Q: The target is an HTH luxR-type domain-containing protein from Morganellaceae: MRILVIDECYYTRLGITEYLSSNKTLEFISVAYIEDAIDCLNDSKPTIILVNLTYYCNHSNYCLTLKKLLNISNQVKFYIYINASYPISDKPLLLKDNYYVMSKKIIIPTLNKLIKDSEQIEKMIKITNNLNSSIFTLKEQCIINSWMNETPNHVISKKMGISNSTVYSQKRHIAAKVFVKNRIELFFIYNIFKYLY

The starting design is a 65-residue minibinder: SLLEKFEKKLKAQMKKNGIDLKYFEDVYPIFMAFIEQQPNKDEKGLKKALKNAIKMAKEAKKAMQ

Predicted structure:
């Protein structure tokens, strides 16, 4: 198993690499920025990318370098974390295909599971080529896109041919699916999610 | 719990050593790494892990300046 760690914070990179060093069968590299990660992908050829995307969650501008990183290979499992207490879960949340999102608060349990289950995880990566899984249905994706672009409920209702009450209940269901409380927290997840479609 | 006691001690040691508490979530993996290296995860082991984590964090702080 080859792990690429991407985090701007030197404390985090030191702690993660020190934790991983206890396993002699793991190969790992850490870099500060996604630009540096792109530069080393041909040599490192990681099977797991553990990446802090908090900066990109705060900025709605579309970043082509991030798109390039996230689409580098369908043979790479992405563990995306953010400097937040949400998603409120004890394990990484599968957004789509091979992309997980999680709170930085569960990084240690996640590393522990990656170490213990390394052979099983690599085996699963190799067999997932034609899966088209997403936590959100196409209908939910349409609602999310309109909602995150501040489209009013009655406009969403008219566009999609559903009642205002259905739009409201779908918004609550969407937020619950990703273990967030409100639009602001969902917007953070959306700034990652939008790169995966 | 014993871990919660030492999480508080980690924050206190960070403050004492001029490491901004905003980095607690960033230093925490260093502490957990040294806990994992202890033969026993008792009070003696956690105390040694804390000492080693603060030492590494202090060196990291100097390198970041």
């Amino acid at each position: 198993m080859r792990i690429l760690v991407i985090d701007e914070c030197y404390y985090t990179r030191l702690g993660i690499t020190e934790y991983l060093s206890s396993n002699k069968t793991l190969e790992f590299i850490s870099v500060a920025y996604i630009e540096d990660a792109i530069d080393c992908l041909n040599d490192s050829k990681p099977t797991i990318i553990l990446v802090n995307l908090t900066y990109y969650c705060n900025h709605s501008n579309y970043c082509l370098t991030l798109k390039k990183l996230l689409n580098i290979s369908n043979q790479v499992k992405f563990y995306i974390y953010i400097n937040a207490s949400y998603p409120i879960s004890d394990k990484p949340l599968l957004l789509k295909d091979n992309y997980y999102v999680m709170s930085k608060k569960i990084i240690i349990p996640t590393l522990n599971k990656l170490i213990k289950d390394s052979e099983q995880i690599e085996k699963m990566i190799k067999i997932t080529n034609n899966l088209n899984s997403s936590i959100f249905t196409l209908k939910e994706q349409c609602i999310i896109n309109s909602w995150m672009n501040e489209t009013p409920n009655h406009v969403i209702s008219k566009k999609m041919g559903i009642s205002n009450s259905t739009v409201y209940s779908q918004k609550r269901h969407i937020a619950a699916k990703v273990f967030v409380k409100n639009r602001i927290e969902l917007f953070f997840i959306y700034n990652i999610f939008k790169y995966l479609y | 719990s014993l871990l919660e006691k030492f999480e508080k001690k980690l924050k206190a040691q960070m403050k004492k050593n001029g490491i901004d508490l905003k980095y607690f979530e960033d230093v925490y993996p260093i502490f957990m790494a040294f806990i994992e290296q202890q033969p026993n995860k008792d009070e003696k082991g956690l105390k040694k892990a804390l000492k080693n984590a603060i030492k590494m964090a202090k060196e990291a702080k100097k390198a970041m300046q």

Where do they meet?

A: The binder's second and third helices lie against a target helix bearing Tyr10, Tyr11, Thr12, Leu14, Gly15, Glu18 and Tyr19. Beside it, the target offers Cys9, two loop lysines, Lys104 and Lys105, and the hydrophobic Ile108. All structures and effects on binding here are computed predictions, not measurements.

Q: The first trial puts Tyr23Met, Asp26Ser and Met32Phe into the binder. How does it fare?

A: It ranks far lower than the start. Originally, Tyr23 rests against target Cys9 and Tyr11, Met32 meets target Ile108, and Asp26 hydrogen-bonds to target Thr12 while forming a salt bridge with Lys104. Serine cannot supply that charge, which may matter, but the variant has no reliable placement from which to read new contacts.

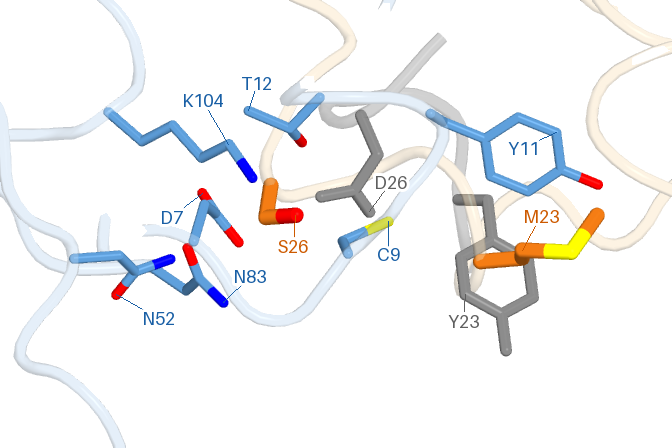
Asp26Ser and Tyr23Met near target Cys9, Tyr11, Thr12 and Lys104, with old side chains gray, new ones orange and target residues blue. Each close-up shows one of several predicted models, with close polar atoms joined by dashes; some don't hold up in repeat predictions, and the text doesn't count them.

Q: What about Met32Tyr, Glu36Leu and Met64Tyr?

A: This also ranks far lower, so the start stays. Binder Glu36 lies against target Tyr19, and binder Met64 against target Tyr10 and Tyr11. The mutations remove a charge and exchange flexible methionines for rigid rings, but with the pose uncertain, the contacts don't identify a cause.

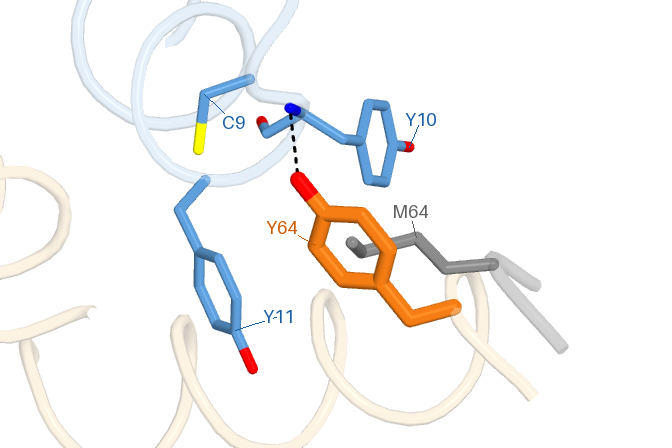
Met64Tyr beside target Cys9, Tyr10 and Tyr11.

Q: And Asp20Ser, Gln37Lys and Ala57Thr?

A: That ranks higher and becomes the best design so far. Where Gln37 hydrogen-bonds to target Glu18, lysine lies along it and forms a salt bridge, a plausible source of the gain. Position 20 has no stable target contact either way, and Thr57 touches target Tyr11 as alanine does. Other contacts shift too, with binder Glu7 reaching target Lys105, so no mutation earns sole credit.

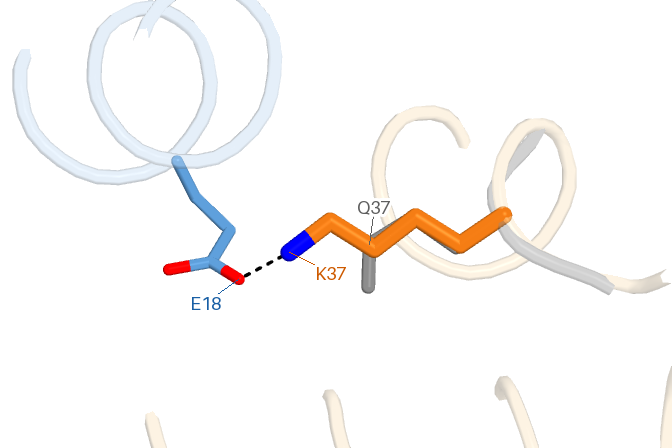
Gln37Lys beside target Glu18.

Q: With those three carried forward, what do Asp26Phe and Pro29Leu do?

A: They send the design far lower. Before the change, Asp26 pairs with target Lys104 and hydrogen-bonds to Asn83, while binder Pro29 sits against target Ile107 and Ile108. No dependable pose emerges afterward. A phenyl ring can replace neither of those polar interactions, which is one likely cost.

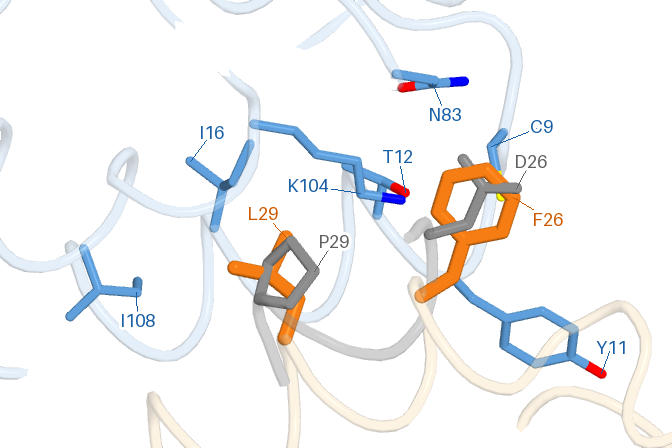
Asp26Phe and Pro29Leu among target Thr12, Asn83, Lys104 and Ile108.

Q: How about Glu7Asp with Glu25Leu?

A: The pair ranks far lower. Glu7, on the binder's first helix, forms a salt bridge with target Lys105, and binder Glu25 touches target Asn83. Shortening one acid and removing the other might weaken the predicted attraction to the target's lysines, though the new contacts are unresolved.

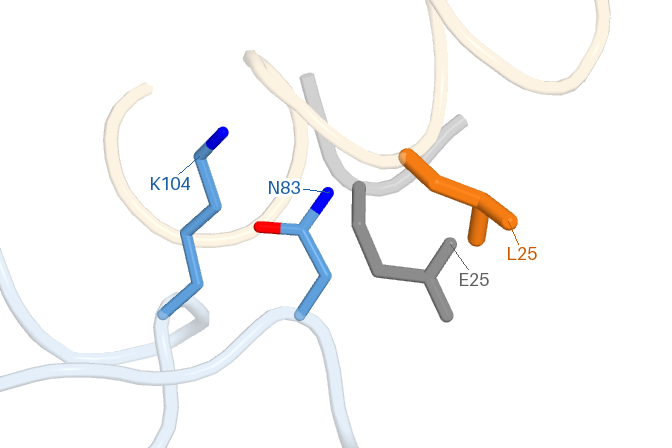
Glu25Leu near target Asn83 and Lys104.

Q: What happens with Asp26Ser and Ala60Ile?

A: Again the result is far lower, with no settled placement. Serine gives up the charge that pairs with target Lys104. On the binder's third helix, Ala60 already reaches target Tyr10 and Tyr11 with just a methyl group, so isoleucine may crowd them. Either mutation could be responsible.

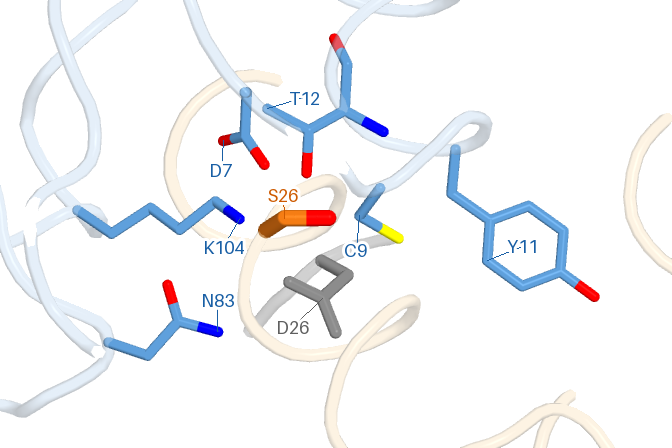
Asp26Ser near target Cys9, Thr12, Asn83 and Lys104.

Q: What about Tyr28Arg and Thr57Ala?

A: This ranks higher, and both are carried forward. Tyr28 simply leans on target Lys105, whereas arginine hydrogen-bonds to that residue's backbone. A backbone carbonyl can accept a hydrogen bond from arginine even when its own side chain is positive. The restored Ala57 still touches target Tyr11. Meanwhile, binder Glu25 replaces Glu7 as the partner of target Lys105, and binder Asp26 regains its side-chain hydrogen bond to target Thr12. Each mutation's share is unclear.

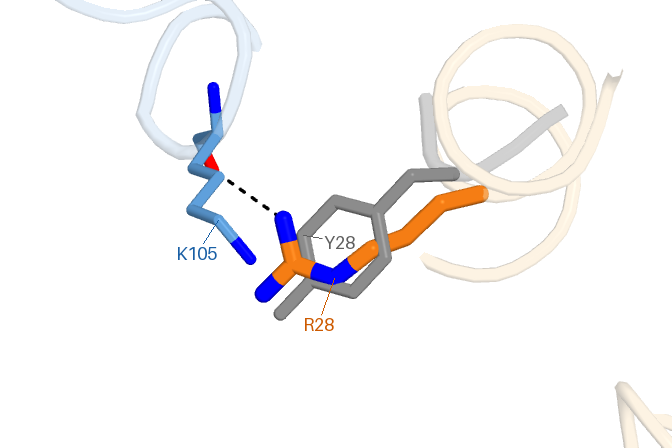
Tyr28Arg beside target Lys105.

Q: From there, how do Asp26Trp, Ala60Val and Lys61Phe fare?

A: They rank far lower, and the binder cannot be placed reliably. Tryptophan puts a large ring where aspartate engages target Thr12 and Lys104. Valine adds bulk beside target Tyr10 and Tyr11, while phenylalanine replaces a lysine that only grazes Tyr11. Lost polar pairing and crowding are both plausible.

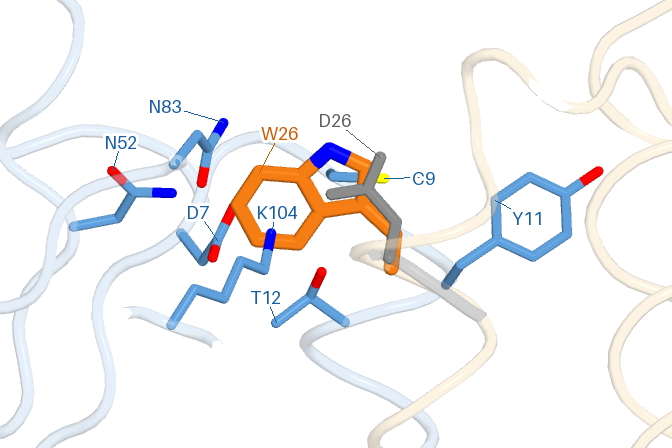
Asp26Trp among target Cys9, Tyr11, Thr12 and Lys104.

Q: And Pro29Asp, Ala33Phe and Glu36Arg?

A: That set comes out far lower. Pro29 contacts target Ile107 and Ile108, hydrophobic neighbors that probably suit a carboxylate poorly. Binder Ala33 and Glu36 both meet target Tyr19, where larger side chains may not fit. Without a trustworthy pose, these remain inferences.

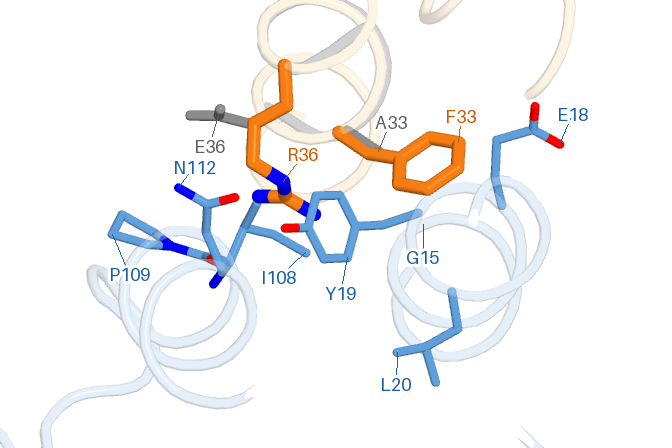
Glu36Arg and Ala33Phe near target Gly15, Glu18, Tyr19 and Ile108.

Q: What do Lys37Met and Met64Ile give?

A: A far lower ranking. Methionine keeps much of lysine's length but cannot form its salt bridge with target Glu18. Isoleucine is shorter and more branched than Met64, and may fit less well against target Tyr10 and Tyr11. The new arrangement is too uncertain to separate these effects.

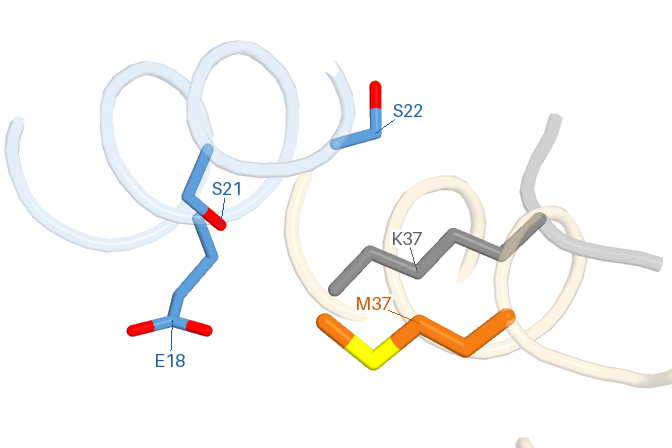
Lys37Met near target Glu18, Ser21 and Ser22.

Q: How does Asp26Glu do alongside Phe34Ile?

A: The design ranks far lower and has no well-defined pose. Glutamate keeps the charge, but its extra methylene could misalign the carboxylate with target Thr12 and Lys104. However, the binder also loses the Phe34 ring that rests on target Glu18, so length at position 26 is only one candidate.

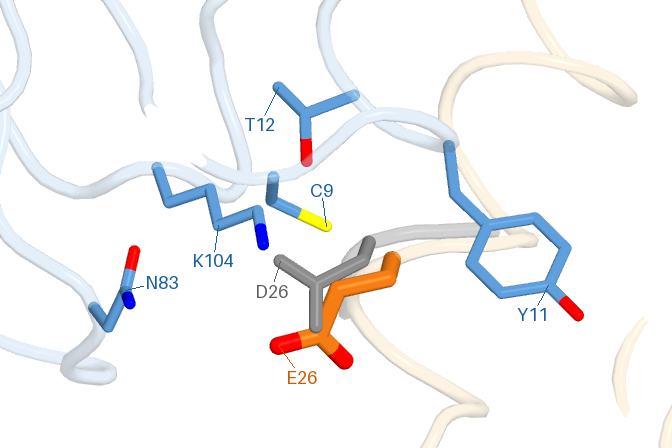
Asp26Glu beside target Cys9, Tyr11, Thr12 and Lys104.

Q: What if Asp26Glu comes with Glu25Asp and Glu36Gln?

A: That too ranks far lower. The original residues pair with target Lys104 from position 26, pair with Lys105 from 25 and touch Tyr19 from 36. Their replacements cannot be located with confidence. A second drop involving Glu26 suggests that charge alone is insufficient there, though neither trial isolates it.

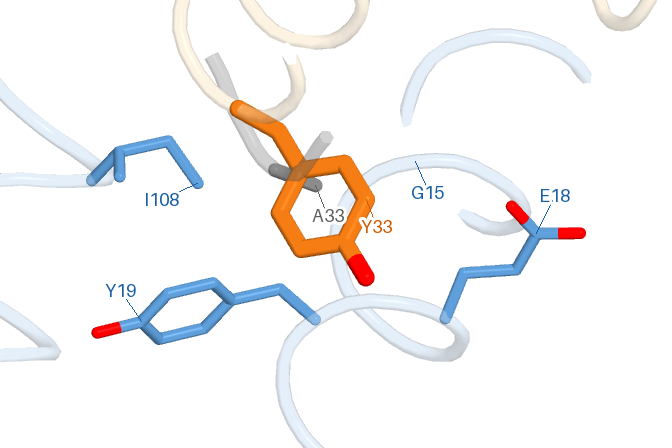
Ala33Tyr among target Gly15, Glu18, Tyr19 and Ile108.

Q: Taking the trials in order, Ala33Tyr with Met56Val falls between those two Asp26Glu variants. How does it fare?

A: It ranks far lower than the same best design so far, with no clear placement. Ala33 sits close against target Tyr19, so tyrosine may be too large. Binder Met56 spans target Leu14 and Glu18, which the shorter valine may fail to reach. Neither this pair nor the following Glu25Asp, Asp26Glu and Glu36Gln set is carried forward.

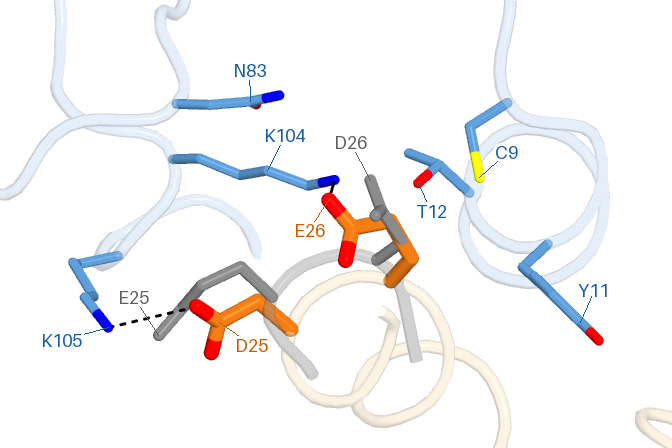
Asp26Glu and Glu25Asp near target Thr12, Lys104 and Lys105.

Q: What about Glu25Asp with Pro29Val?

A: This ranks higher and becomes the best design so far. Proline touches target Ile107 and Ile108, whereas valine contacts Gly15, Lys104 and Ile108, joining both sides of the site. Glycine has no side chain, leaving room that valine seems to fill. Binder Ala33 now also meets target Gly15, and binder Glu36 reaches target Ile108. Asp25 loses the salt bridge to target Lys105 and only brushes Lys104, so closer packing is the likelier explanation, although the mutations come together.

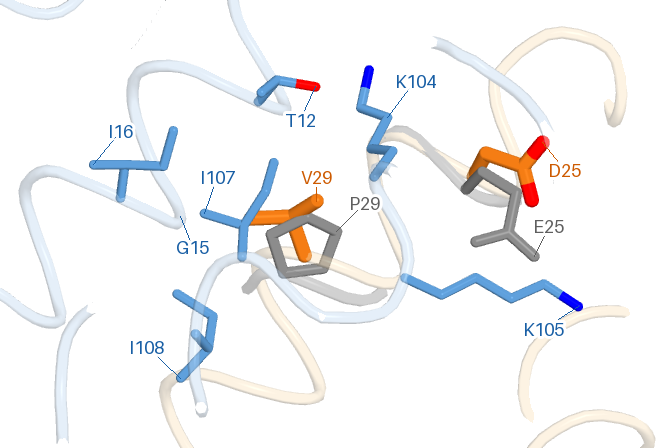
Pro29Val and Glu25Asp among target Gly15, Lys104, Lys105 and Ile108.

Q: Keeping both, what comes of Ile30Val and Ala57Thr?

A: The ranking is about level, and neither is kept. Ile30 touches target Tyr11 and Gly15, while the shorter valine retains only Gly15. Thr57 maintains alanine's contact with target Tyr11. These modest size changes appear tolerated, at least together.

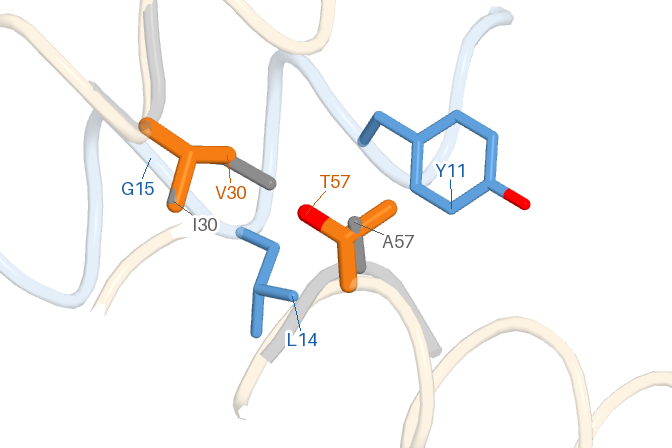
Ile30Val and Ala57Thr near target Tyr11, Leu14 and Gly15.

Q: And Val27Tyr with Phe34Arg?

A: They rank far lower. Tyr27 still contacts target Tyr11, and Arg34 turns phenylalanine's packing against target Glu18 into a salt bridge. Binder Tyr23 loses target Cys9, while binder Val29 gains target Thr12. These contacts don't explain so large a drop, and they show that an added salt bridge guarantees nothing.

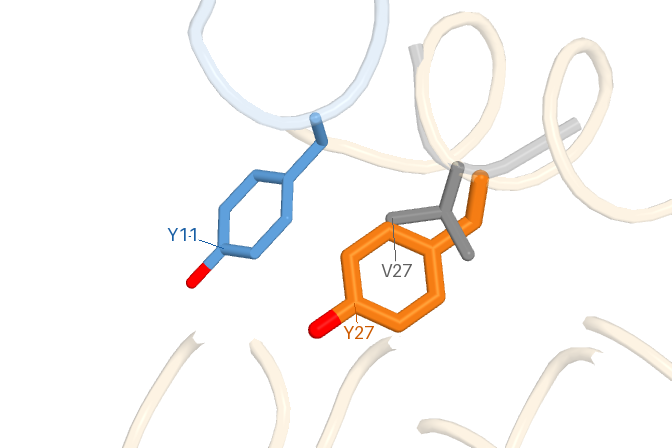
Val27Tyr beside target Tyr11.

Q: How do Ile19Gly, Arg28Trp and Met32Tyr compare?

A: They rank lower and are not kept. Trp28 preserves the packing and backbone hydrogen bond with target Lys105, which also gains a salt bridge from binder Glu7. Tyr32 covers target Ile108 and Pro109 just as methionine does. Gly19 loses a faint contact with target Tyr11 and might loosen the binder's loop, but the contacts offer no clear cause.

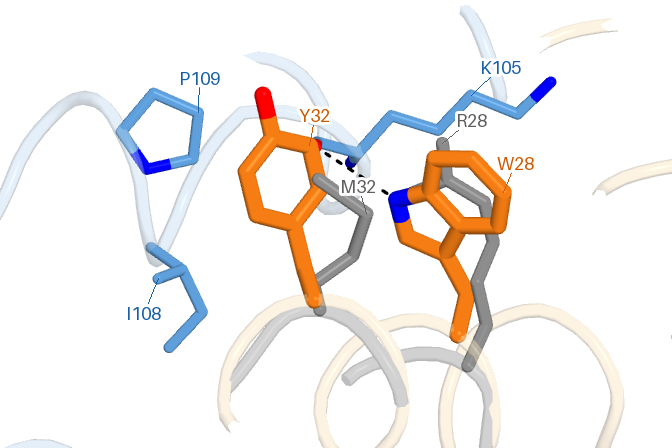
Met32Tyr and Arg28Trp beside target Lys105, Ile108 and Pro109.

Q: Which design is best overall?

A: The one carrying Asp20Ser, Glu25Asp, Tyr28Arg, Pro29Val and Gln37Lys. It ranks far higher than the start, and its interface is predicted with confidence. Its sequence is: SLLEKFEKKLKAQMKKNGISLKYFDDVRVIFMAFIEKQPNKDEKGLKKALKNAIKMAKEAKKAMQ

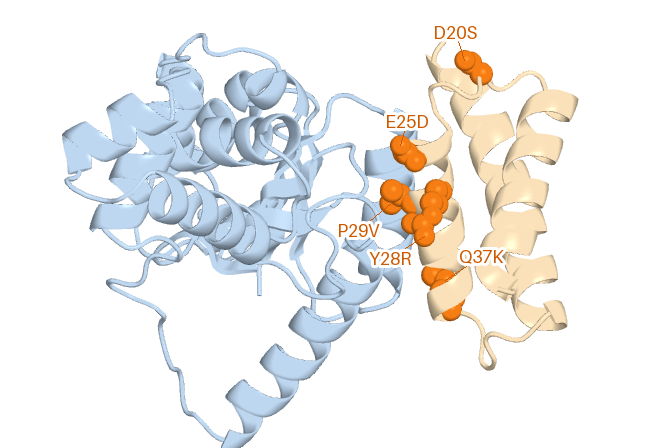
The whole final complex, with the target pale blue, the binder pale orange and side chains that differ from the start as orange spheres.

Q: What does this target want from a binder?

A: The predictions favor compact packing flanked by polar anchors on the binder's second helix. Aspartate at 26 engages target Thr12 and Lys104, despite the nearby negative charge of target Asp7. Arginine at 28 reaches the backbone of target Lys105, and lysine at 37 pairs with target Glu18.

Between them, the favored side chains are nonpolar and modest in size: Val29, Ile30 or Val30, and Ala33 over target Gly15, with binder Met32 against target Ile108 and Pro109. Binder Tyr23, Val27, Ala57, Ala60 and Met64 surround target Tyr11, while binder Met56 covers target Leu14.

The predictions argue against replacing binder Asp26, even with glutamate, removing the charge at 37, placing an acid at 29 or adding bulk at 27, 33 and 60. Each warning rests on combined mutations, and the one about Asp26 has the most repeated support.